Tuning a nanobody against a Cellulomonas anti-sigma factor antagonist

The target is an anti-sigma factor antagonist from Cellulomonas, or possibly one domain of it.

Target sequence: MHRTTSITVQDDGTVTTVRLSGEIDVTTRDAGRRAVAAAAAGGLPVVLDLREVEFIDSSGVAFLLQCHRACTSAGLDCRLRDVPRQAEVVLTVLGLRDVLPVVRDHASAGR

The site combines a strand near the N-terminus, an alanine-rich helix and the loop that follows that helix. The binder is a nanobody of 113 residues, numbered sequentially along the chain rather than by an antibody scheme.

Starting design: QVQLQESGGGLVQPGGSLRLSCAASGTTLISNDVGWYRQAPGKERELVASILEGDNIYYAESVEGRFTISRDNVKNTLYLQMNSLKPEDTAMYYCRDFDTQSWGQGTQVTVSS

Here is the predicted structure of the unmutated complex.
């Protein structure tokens, strides 16, 4: 059983959060691209929140890379948040952990 | 000095319609990236619809098919036509000019029976 993909764009005055849920695959591409373009127009750092993502494949990872590139081309910081285990495994297998930065919970002592 | 003024909000029954307007001065909305946000009590401000360069239009999934964003080049005015309104559309609605990063003061939309 899988969930329908959902995307929202929320702004708290300090970051813009693009919240993704369900399965992130080739079907996410067009709606996701438009959502991220609108998020970047807000001029704040962008967070891609993956807490409710249940599945991601290679097409979904390509989408995340495109999102990151769109934000950085606009001069904005872009980070992943709450990456679920399945997505973490996929990013690791593809060698992309260093390319897609993640929001850190504990930054001070762990250099 | 950029000023954005929303109007057209009000109280409406479920299933009703409203058209919001955003009149601008000190900027030209027809050449800028523009959008509508809404904020319900206790929630973050959500992007509802936007028009970006190249007539790239975004709608939040919760409003797609019911809301239409448009602008009038002659009047320098951005619109949001809201049809089939639901109680969950109740919020303060804000116009935004992304090029100047300006916000309006908002207009209240209340949908209740």
């Amino acid at each position: 059983m899988h969930r329908t993909t959902s995307i929202t764009v929320q702004d708290d005055g300090t970051v813009t959060t693009v919240r993704l849920s369900g399965e992130i695959d080739v079907t996410t591409r067009d709606a996701g691209r438009r959502a991220v373009a609108a998020a970047a127009a807000g001029g704040l750092p962008v967070v891609l929140d993956l807490r409710e993502v249940e599945f991601i494949d290679s097409s979904g990872v390509a989408f995340l890379l495109q999102c990151h590139r769109a934000c950085t081309s606009a001069g904005l910081d872009c980070r992943l948040r709450d990456v679920p285990r399945q997505a973490e495994v996929v990013l690791t297998v593809l060698g992309l952990r260093d390319v897609l930065p993640v929001v850190r919970d504990h930054a001070s002592a762990g250099r | 000095q950029v000023q954005l003024q929303e109007s057209g909000g009000g109280l409406v029954q479920p299933g009703g319609s409203l058209r919001l307007s955003c009149a601008a001065s000190g900027t030209t909305l027809i050449s800028n990236d523009v959008g509508w946000y809404r904020q319900a009590p206790g929630k973050e401000r959500e992007l509802v619809a936007s028009i970006l360069e190249g007539d790239n239009i975004y709608y939040a999934e919760s409003v797609e098919g019911r809301f239409t964003i448009s602008r009038d080049n002659v009047k320098n005015t951005l619109y949001l036509q809201m049809n089939s309104l639901k109680p969950e559309d109740t919020a303060m609605y804000y116009c935004r000019d992304f090029d100047t990063q300006s916000w309006g003061q908002g207009t209240q939309v209340t949908v209740s029976s």

At the outset, the nanobody's framework residues Arg45 and Leu47 form backbone hydrogen bonds with the target's strand at Asp11 and Val9. CDR2 lies against the helix, and CDR3 reaches the helix end and loop at the target's Ala41 and Gly42. Every structure and binding effect described here is calculated, not measured. Each candidate is built from the running best and compared with it.

1. L52V with R96S is predicted to impair binding severely. In the starting design, CDR2's Leu52 rests on the target's Ala37 and Ala38, while CDR3's Arg96 forms a salt bridge with the target's Asp11 and a hydrogen bond to its Gly42 backbone. The variant has no reliable placement on the target. Serine is uncharged and too short to replace arginine, which is a plausible cause, but this pair cannot separate the changes. Both are dropped.

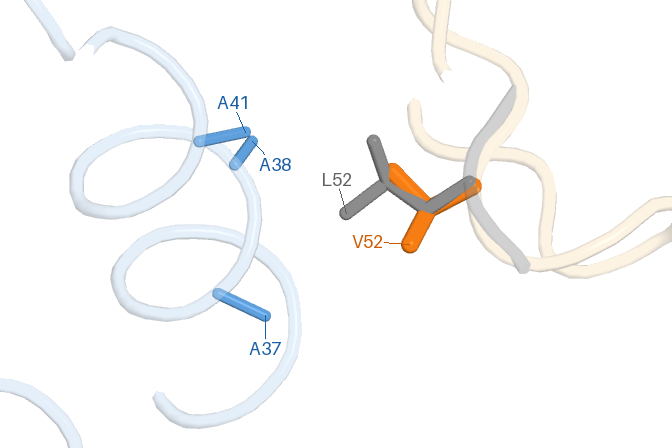
L52V laid onto the earlier design's pose near the target's Ala37, Ala38 and Ala41, with the old side chain gray, the new one orange and target residues blue. Throughout, dashed lines are the polar contacts of just the one model drawn; a bond that most other predictions lack is treated as absent in the text.

2. D33N with L52V outperforms the starting design in silico. CDR1's Asp33 has no consistent contact, whereas Asn33 grazes the target's Ala41. Val52 keeps the contact with the target's Ala38 but not Ala37, and the binder's Tyr58 gains one with Val9 on the strand. Removing a charge beside a nonpolar helix face may help, though neither change can take the credit alone. Since valine works here, R96S becomes the likelier culprit in candidate 1. This is the new running best.

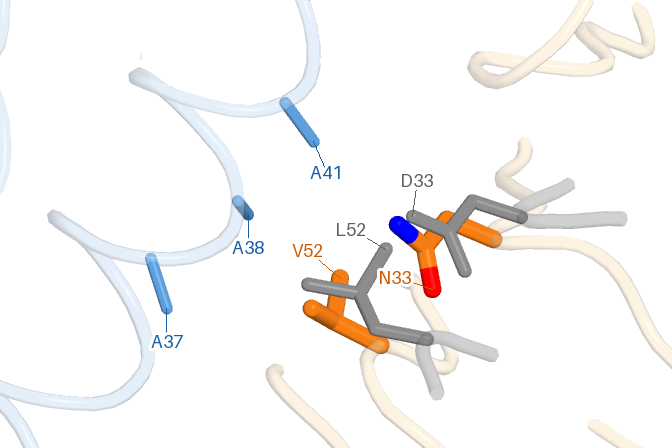
L52V and D33N beside the target's Ala37, Ala38 and Ala41.

3. S50R with Q101K is computed to be strongly unfavorable. CDR2's Ser50 only brushes the target's Ala38, and CDR3's Gln101 hydrogen-bonds to the target's backbone at Ala41. With both replaced, the model finds no dependable binding position. Arginine may crowd the helix, and lysine may be a poor substitute for the glutamine amide, but either could be responsible. Neither is kept.

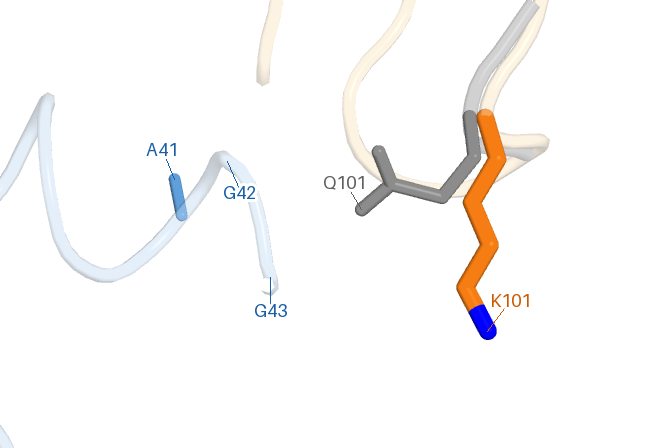
Q101K superimposed on the earlier pose, near the target's Ala41, Gly42 and Gly43.

4. R96K is predicted to improve binding. Lysine retains the salt bridge with the target's Asp11 and gives up the hydrogen bond to Gly42. The binder's Tyr37 now meets that same aspartate, its Asn33 settles against the target's Ala41, and its Glu44 trades an unfavorable proximity to the target's Asp12 for contact with Gln10. The binder's Ile57 loses a backbone hydrogen bond to the target's Arg34, and Tyr58 leaves Val9. The slimmer cation seems to allow a better overall fit while preserving the charge pair. Lys96 joins the running best.

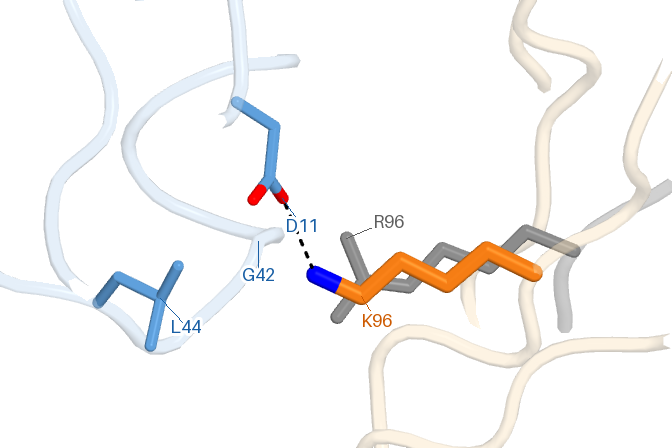
R96K with the target's Asp11, Gly42 and Leu44.

5. Y58V with K96N underperforms by a wide margin in silico. CDR2's Tyr58 covers the target's Arg34, Ala35 and Ala38, a surface that valine is probably too small to span. Asparagine, meanwhile, cannot reproduce Lys96's salt bridge with the target's Asp11. No trustworthy complex emerges, and the damage cannot be divided between the changes. The running best stands.

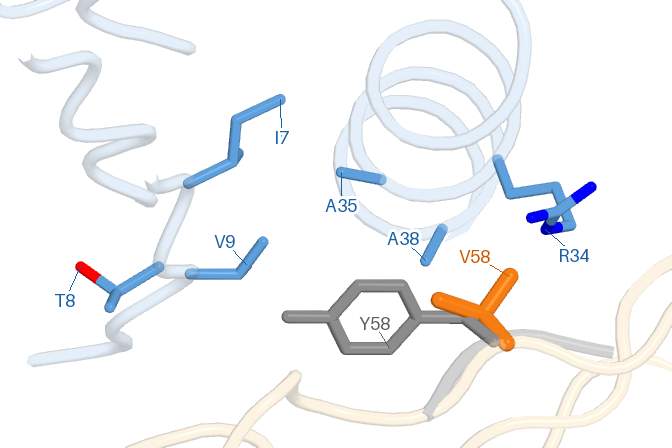
Y58V laid onto the earlier pose, with the target's strand from Ile7 to Val9 and its Arg34, Ala35 and Ala38.

6. V52G with Q101R is predicted to be very harmful. In the running best, Val52 nestles against the target's Ala37, Ala38 and Ala41, and Gln101 hydrogen-bonds to the backbone of the target's Gly42. Glycine removes the nonpolar side chain facing the helix, while arginine brings bulk and charge to the loop. Either might explain why the variant's position on the target is uncertain. Both are discarded.

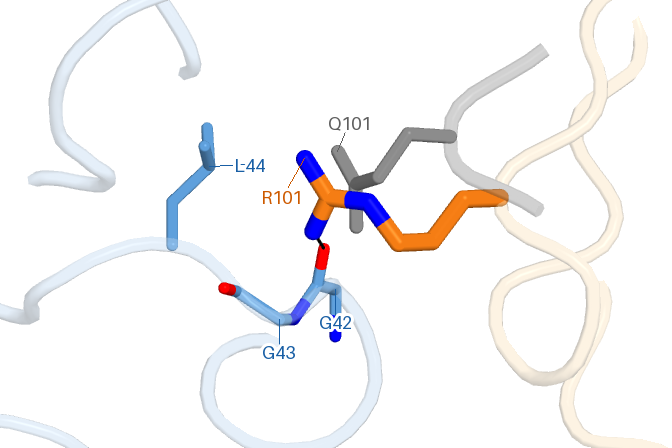
Q101R beside the target's Gly42, Gly43 and Leu44.

7. K96R with D99S is computed to be unfavorable. Arg96 keeps the salt bridge with the target's Asp11 and regains the hydrogen bond to Gly42, while CDR3 position 99 has no lasting contact as either residue. The binder's Glu44 returns to the like-charged target Asp12, its Tyr37 leaves the target's Asp11, and its Asn33 and Val52 leave the target's Ala41. A new hydrogen bond from the binder's Glu61 to the target's Ser6 does not compensate. This largely reverses candidate 4, which points toward arginine, although D99S may contribute. Lys96 and Asp99 stay.

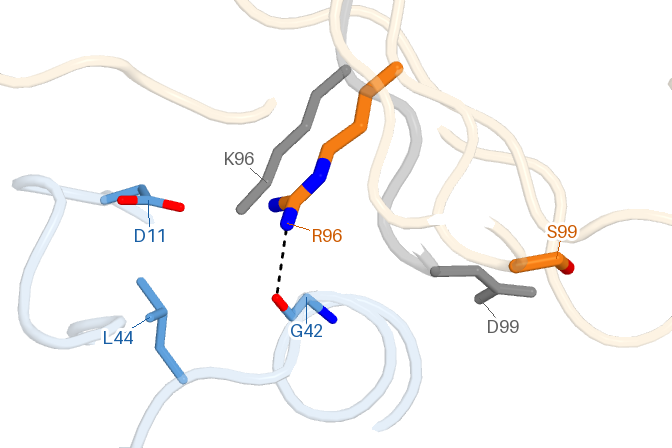
K96R and D99S, shown with the target's Asp11, Gly42 and Leu44.

8. V52L with I57D is predicted to be harmless, leaving binding about the same. Leu52 contacts the target's Ala37 and Ala38 but not Ala41. In CDR2, Asp57 makes a hydrogen bond to the backbone of the target's Arg34, which Ile57 only skims, and the binder's Asp55 gains a salt bridge and a backbone hydrogen bond with that arginine. Against this, Lys96 loses its salt bridge, Asn33 and Tyr37 lose contacts, and Glu44 again nears the target's Asp12. Gains at the helix appear to offset losses elsewhere, and the running best is unchanged.

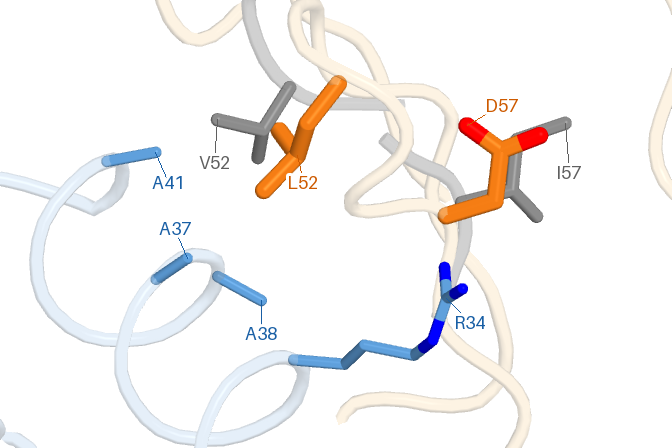
V52L and I57D with the target's Arg34, Ala37, Ala38 and Ala41.

9. V52M with Q101Y is predicted to impair binding greatly. Flexible methionine replaces the compact valine on the target's helix alanines, and an aromatic ring replaces the amide that bonds to the target's Gly42 backbone. The model cannot settle on a bound arrangement. Position 101 is a suspect, given candidates 3 and 6, but methionine is not cleared. Neither change is carried forward.

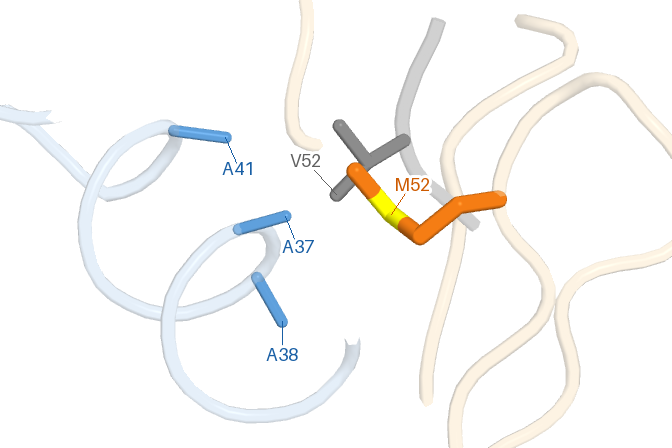
V52M facing the target's Ala37, Ala38 and Ala41.

10. K96G is computed to be highly unfavorable. Removing the side chain eliminates the salt bridge with the target's Asp11, and no convincing complex remains. This single change shows that position 96 matters in its own right. Glycine may also loosen the base of CDR3, but the results with serine and asparagine fit the simpler inference that a long, positive side chain is needed. Lysine stays.

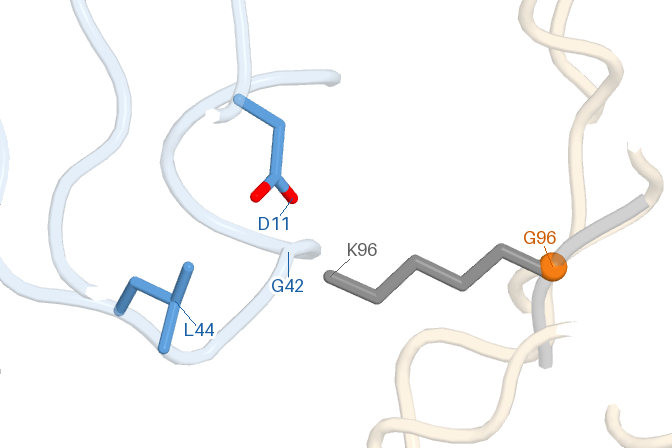
K96G superimposed on the earlier pose, near the target's Asp11, Gly42 and Leu44.

11. F98Q is predicted to be helpful. CDR3's Phe98 lies over the target's Ala41 and Gly42, whereas Gln98 contacts only the glycine. The gains are nearby: the binder's Asn33 hydrogen-bonds to the target's Ala41 backbone, its Arg45 adds a hydrogen bond to the target's Asp11 backbone, and its Gln101 reaches the target's Leu44. Helix ends expose polar backbone groups, so a flexible amide may suit this spot better than a rigid ring and leave its neighbors more room. The running best now includes Gln98.

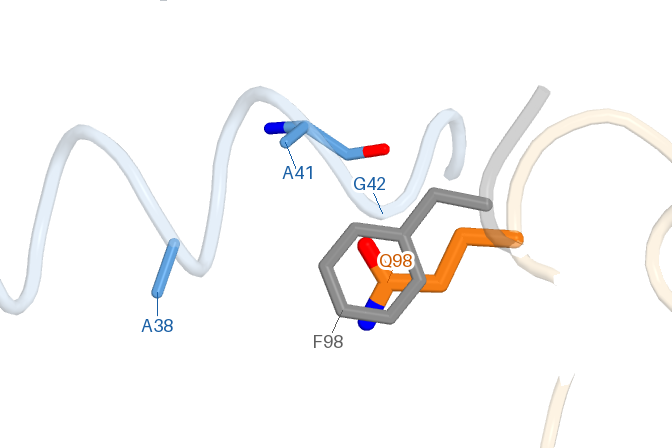
F98Q beside the target's Ala38, Ala41 and Gly42.

12. S50G with K96S falls far behind, underperforming in silico. Ser50 offers only a glancing contact with the target's Ala38, but Lys96 supplies the salt bridge with the target's Asp11. The variant has no well-defined binding position. In light of candidate 10, losing the lysine could account for this by itself, so little is learned about glycine at position 50. Both changes are set aside.

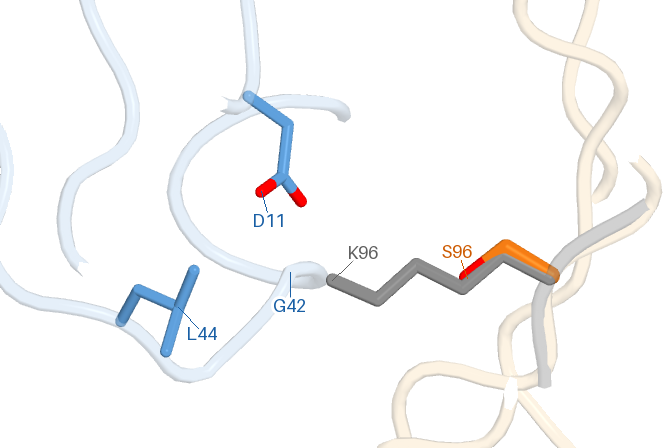
K96S laid onto the earlier pose, with the target's Asp11, Gly42 and Leu44.

13. K96R with Q101R is predicted to be markedly harmful. Arg96 pairs with the target's Asp11 and bonds to the Gly42 backbone. Arg101, however, only grazes the target's Gly43, giving up glutamine's hydrogen bond to Gly42 and contact with Leu44. The binder also loses the hydrogen bonds that Asn33 and Arg45 gained in candidate 11, along with Trp103's contact with the target's Asp11. The drop is larger than in candidate 7, suggesting that Q101R adds a cost of its own. The running best holds.

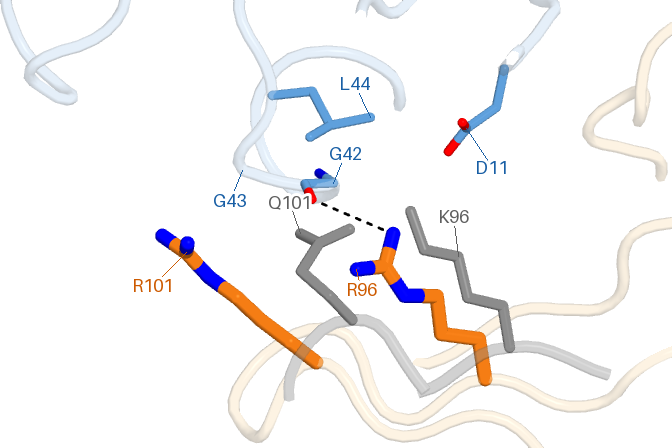
K96R and Q101R with the target's Asp11, Gly42, Gly43 and Leu44.

14. N56S with I57D outperforms the running best in silico. Neither of these CDR2 positions has a stable contact beforehand. Afterward, Ser56 lightly touches the target's Arg33 and Arg34, and Asp57 still has none. The clearest gain is a salt bridge between the neighboring Asp55 and the target's Arg33. The binder's Val52 shifts from the target's Ala41 to Ala38, and its Asn33 loses the backbone hydrogen bond. A more acidic loop plausibly suits these arginines, although the changes' separate effects are unknown. Both are carried forward.

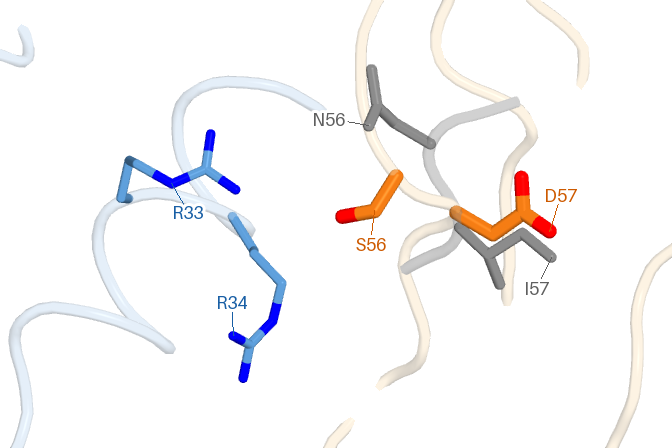
N56S and I57D near the target's Arg33 and Arg34.

15. S56N with Q101R is predicted to impair binding sharply. Asn56 hydrogen-bonds to the target's Arg33 and contacts Ala37, and the binder's Val52 and Asp57 also gain helix contacts. Yet Asp55 loses its salt bridge, and Arg45 loses its added hydrogen bond to the strand. Arg101 merely skims the target's Gly42, Gly43 and Leu44, without glutamine's hydrogen bond. Since earlier running bests tolerate Asn56, Q101R is the stronger suspect. Neither is adopted.

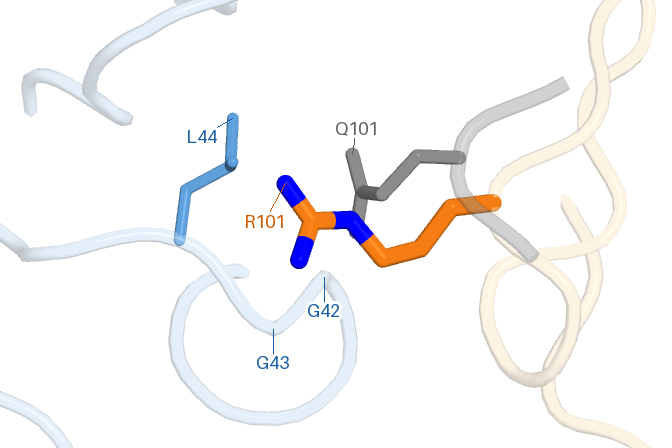
Q101R alongside the target's Gly42, Gly43 and Leu44.

16. D55R is computed to be deeply unfavorable. Asp55 forms the salt bridge with the target's Arg33, and the change puts a larger, positive side chain in its place. The model no longer docks the nanobody with any certainty. Charge repulsion is the natural inference, perhaps compounded by bulk. Asp55 stays.

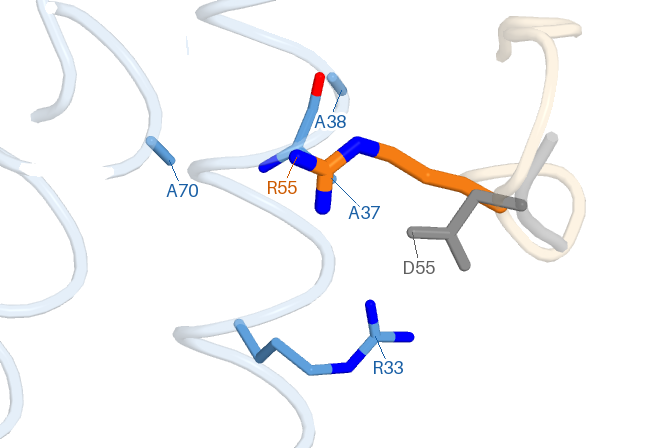
D55R superimposed on the earlier pose, with the target's Arg33, Ala37, Ala38 and Ala70.

The best design overall is candidate 14, carrying D33N, L52V, N56S, I57D, R96K and F98Q. It far outperforms the starting design in silico, and its interface is modelled with confidence.

Final design: QVQLQESGGGLVQPGGSLRLSCAASGTTLISNNVGWYRQAPGKERELVASIVEGDSDYYAESVEGRFTISRDNVKNTLYLQMNSLKPEDTAMYYCKDQDTQSWGQGTQVTVSS

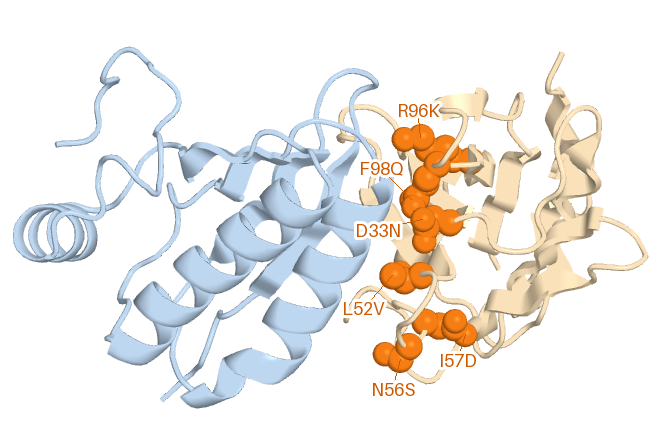
The whole final complex, with the target pale blue, the binder pale orange and side chains that differ from the start as orange spheres.

Along the target's strand, the predictions favor backbone pairing through the binder's Arg45 and Leu47, with a long, positive side chain at position 96 facing the target's Asp11. Lysine is preferred to arginine. The binder's Tyr37 and Trp103 flank that aspartate, and its Glu44 ends up paired with the target's Arg19, away from Asp12.

On the helix, the predictions favor an aliphatic residue at binder position 52, with valine retained, and an acidic CDR2 in which Asp55 meets the target's Arg33. Tyr58 covers the helix throughout, though its importance is never isolated. At the helix end and loop, they favor neutral amides: Asn33, Gln98 and Gln101, with the clearest evidence for Gln98.

The changes to avoid are a short, uncharged residue at binder position 96 and arginine at 55. Replacing Gln101 with lysine, arginine or tyrosine also looks risky: each appears only alongside another change, but every such candidate is predicted to bind far worse.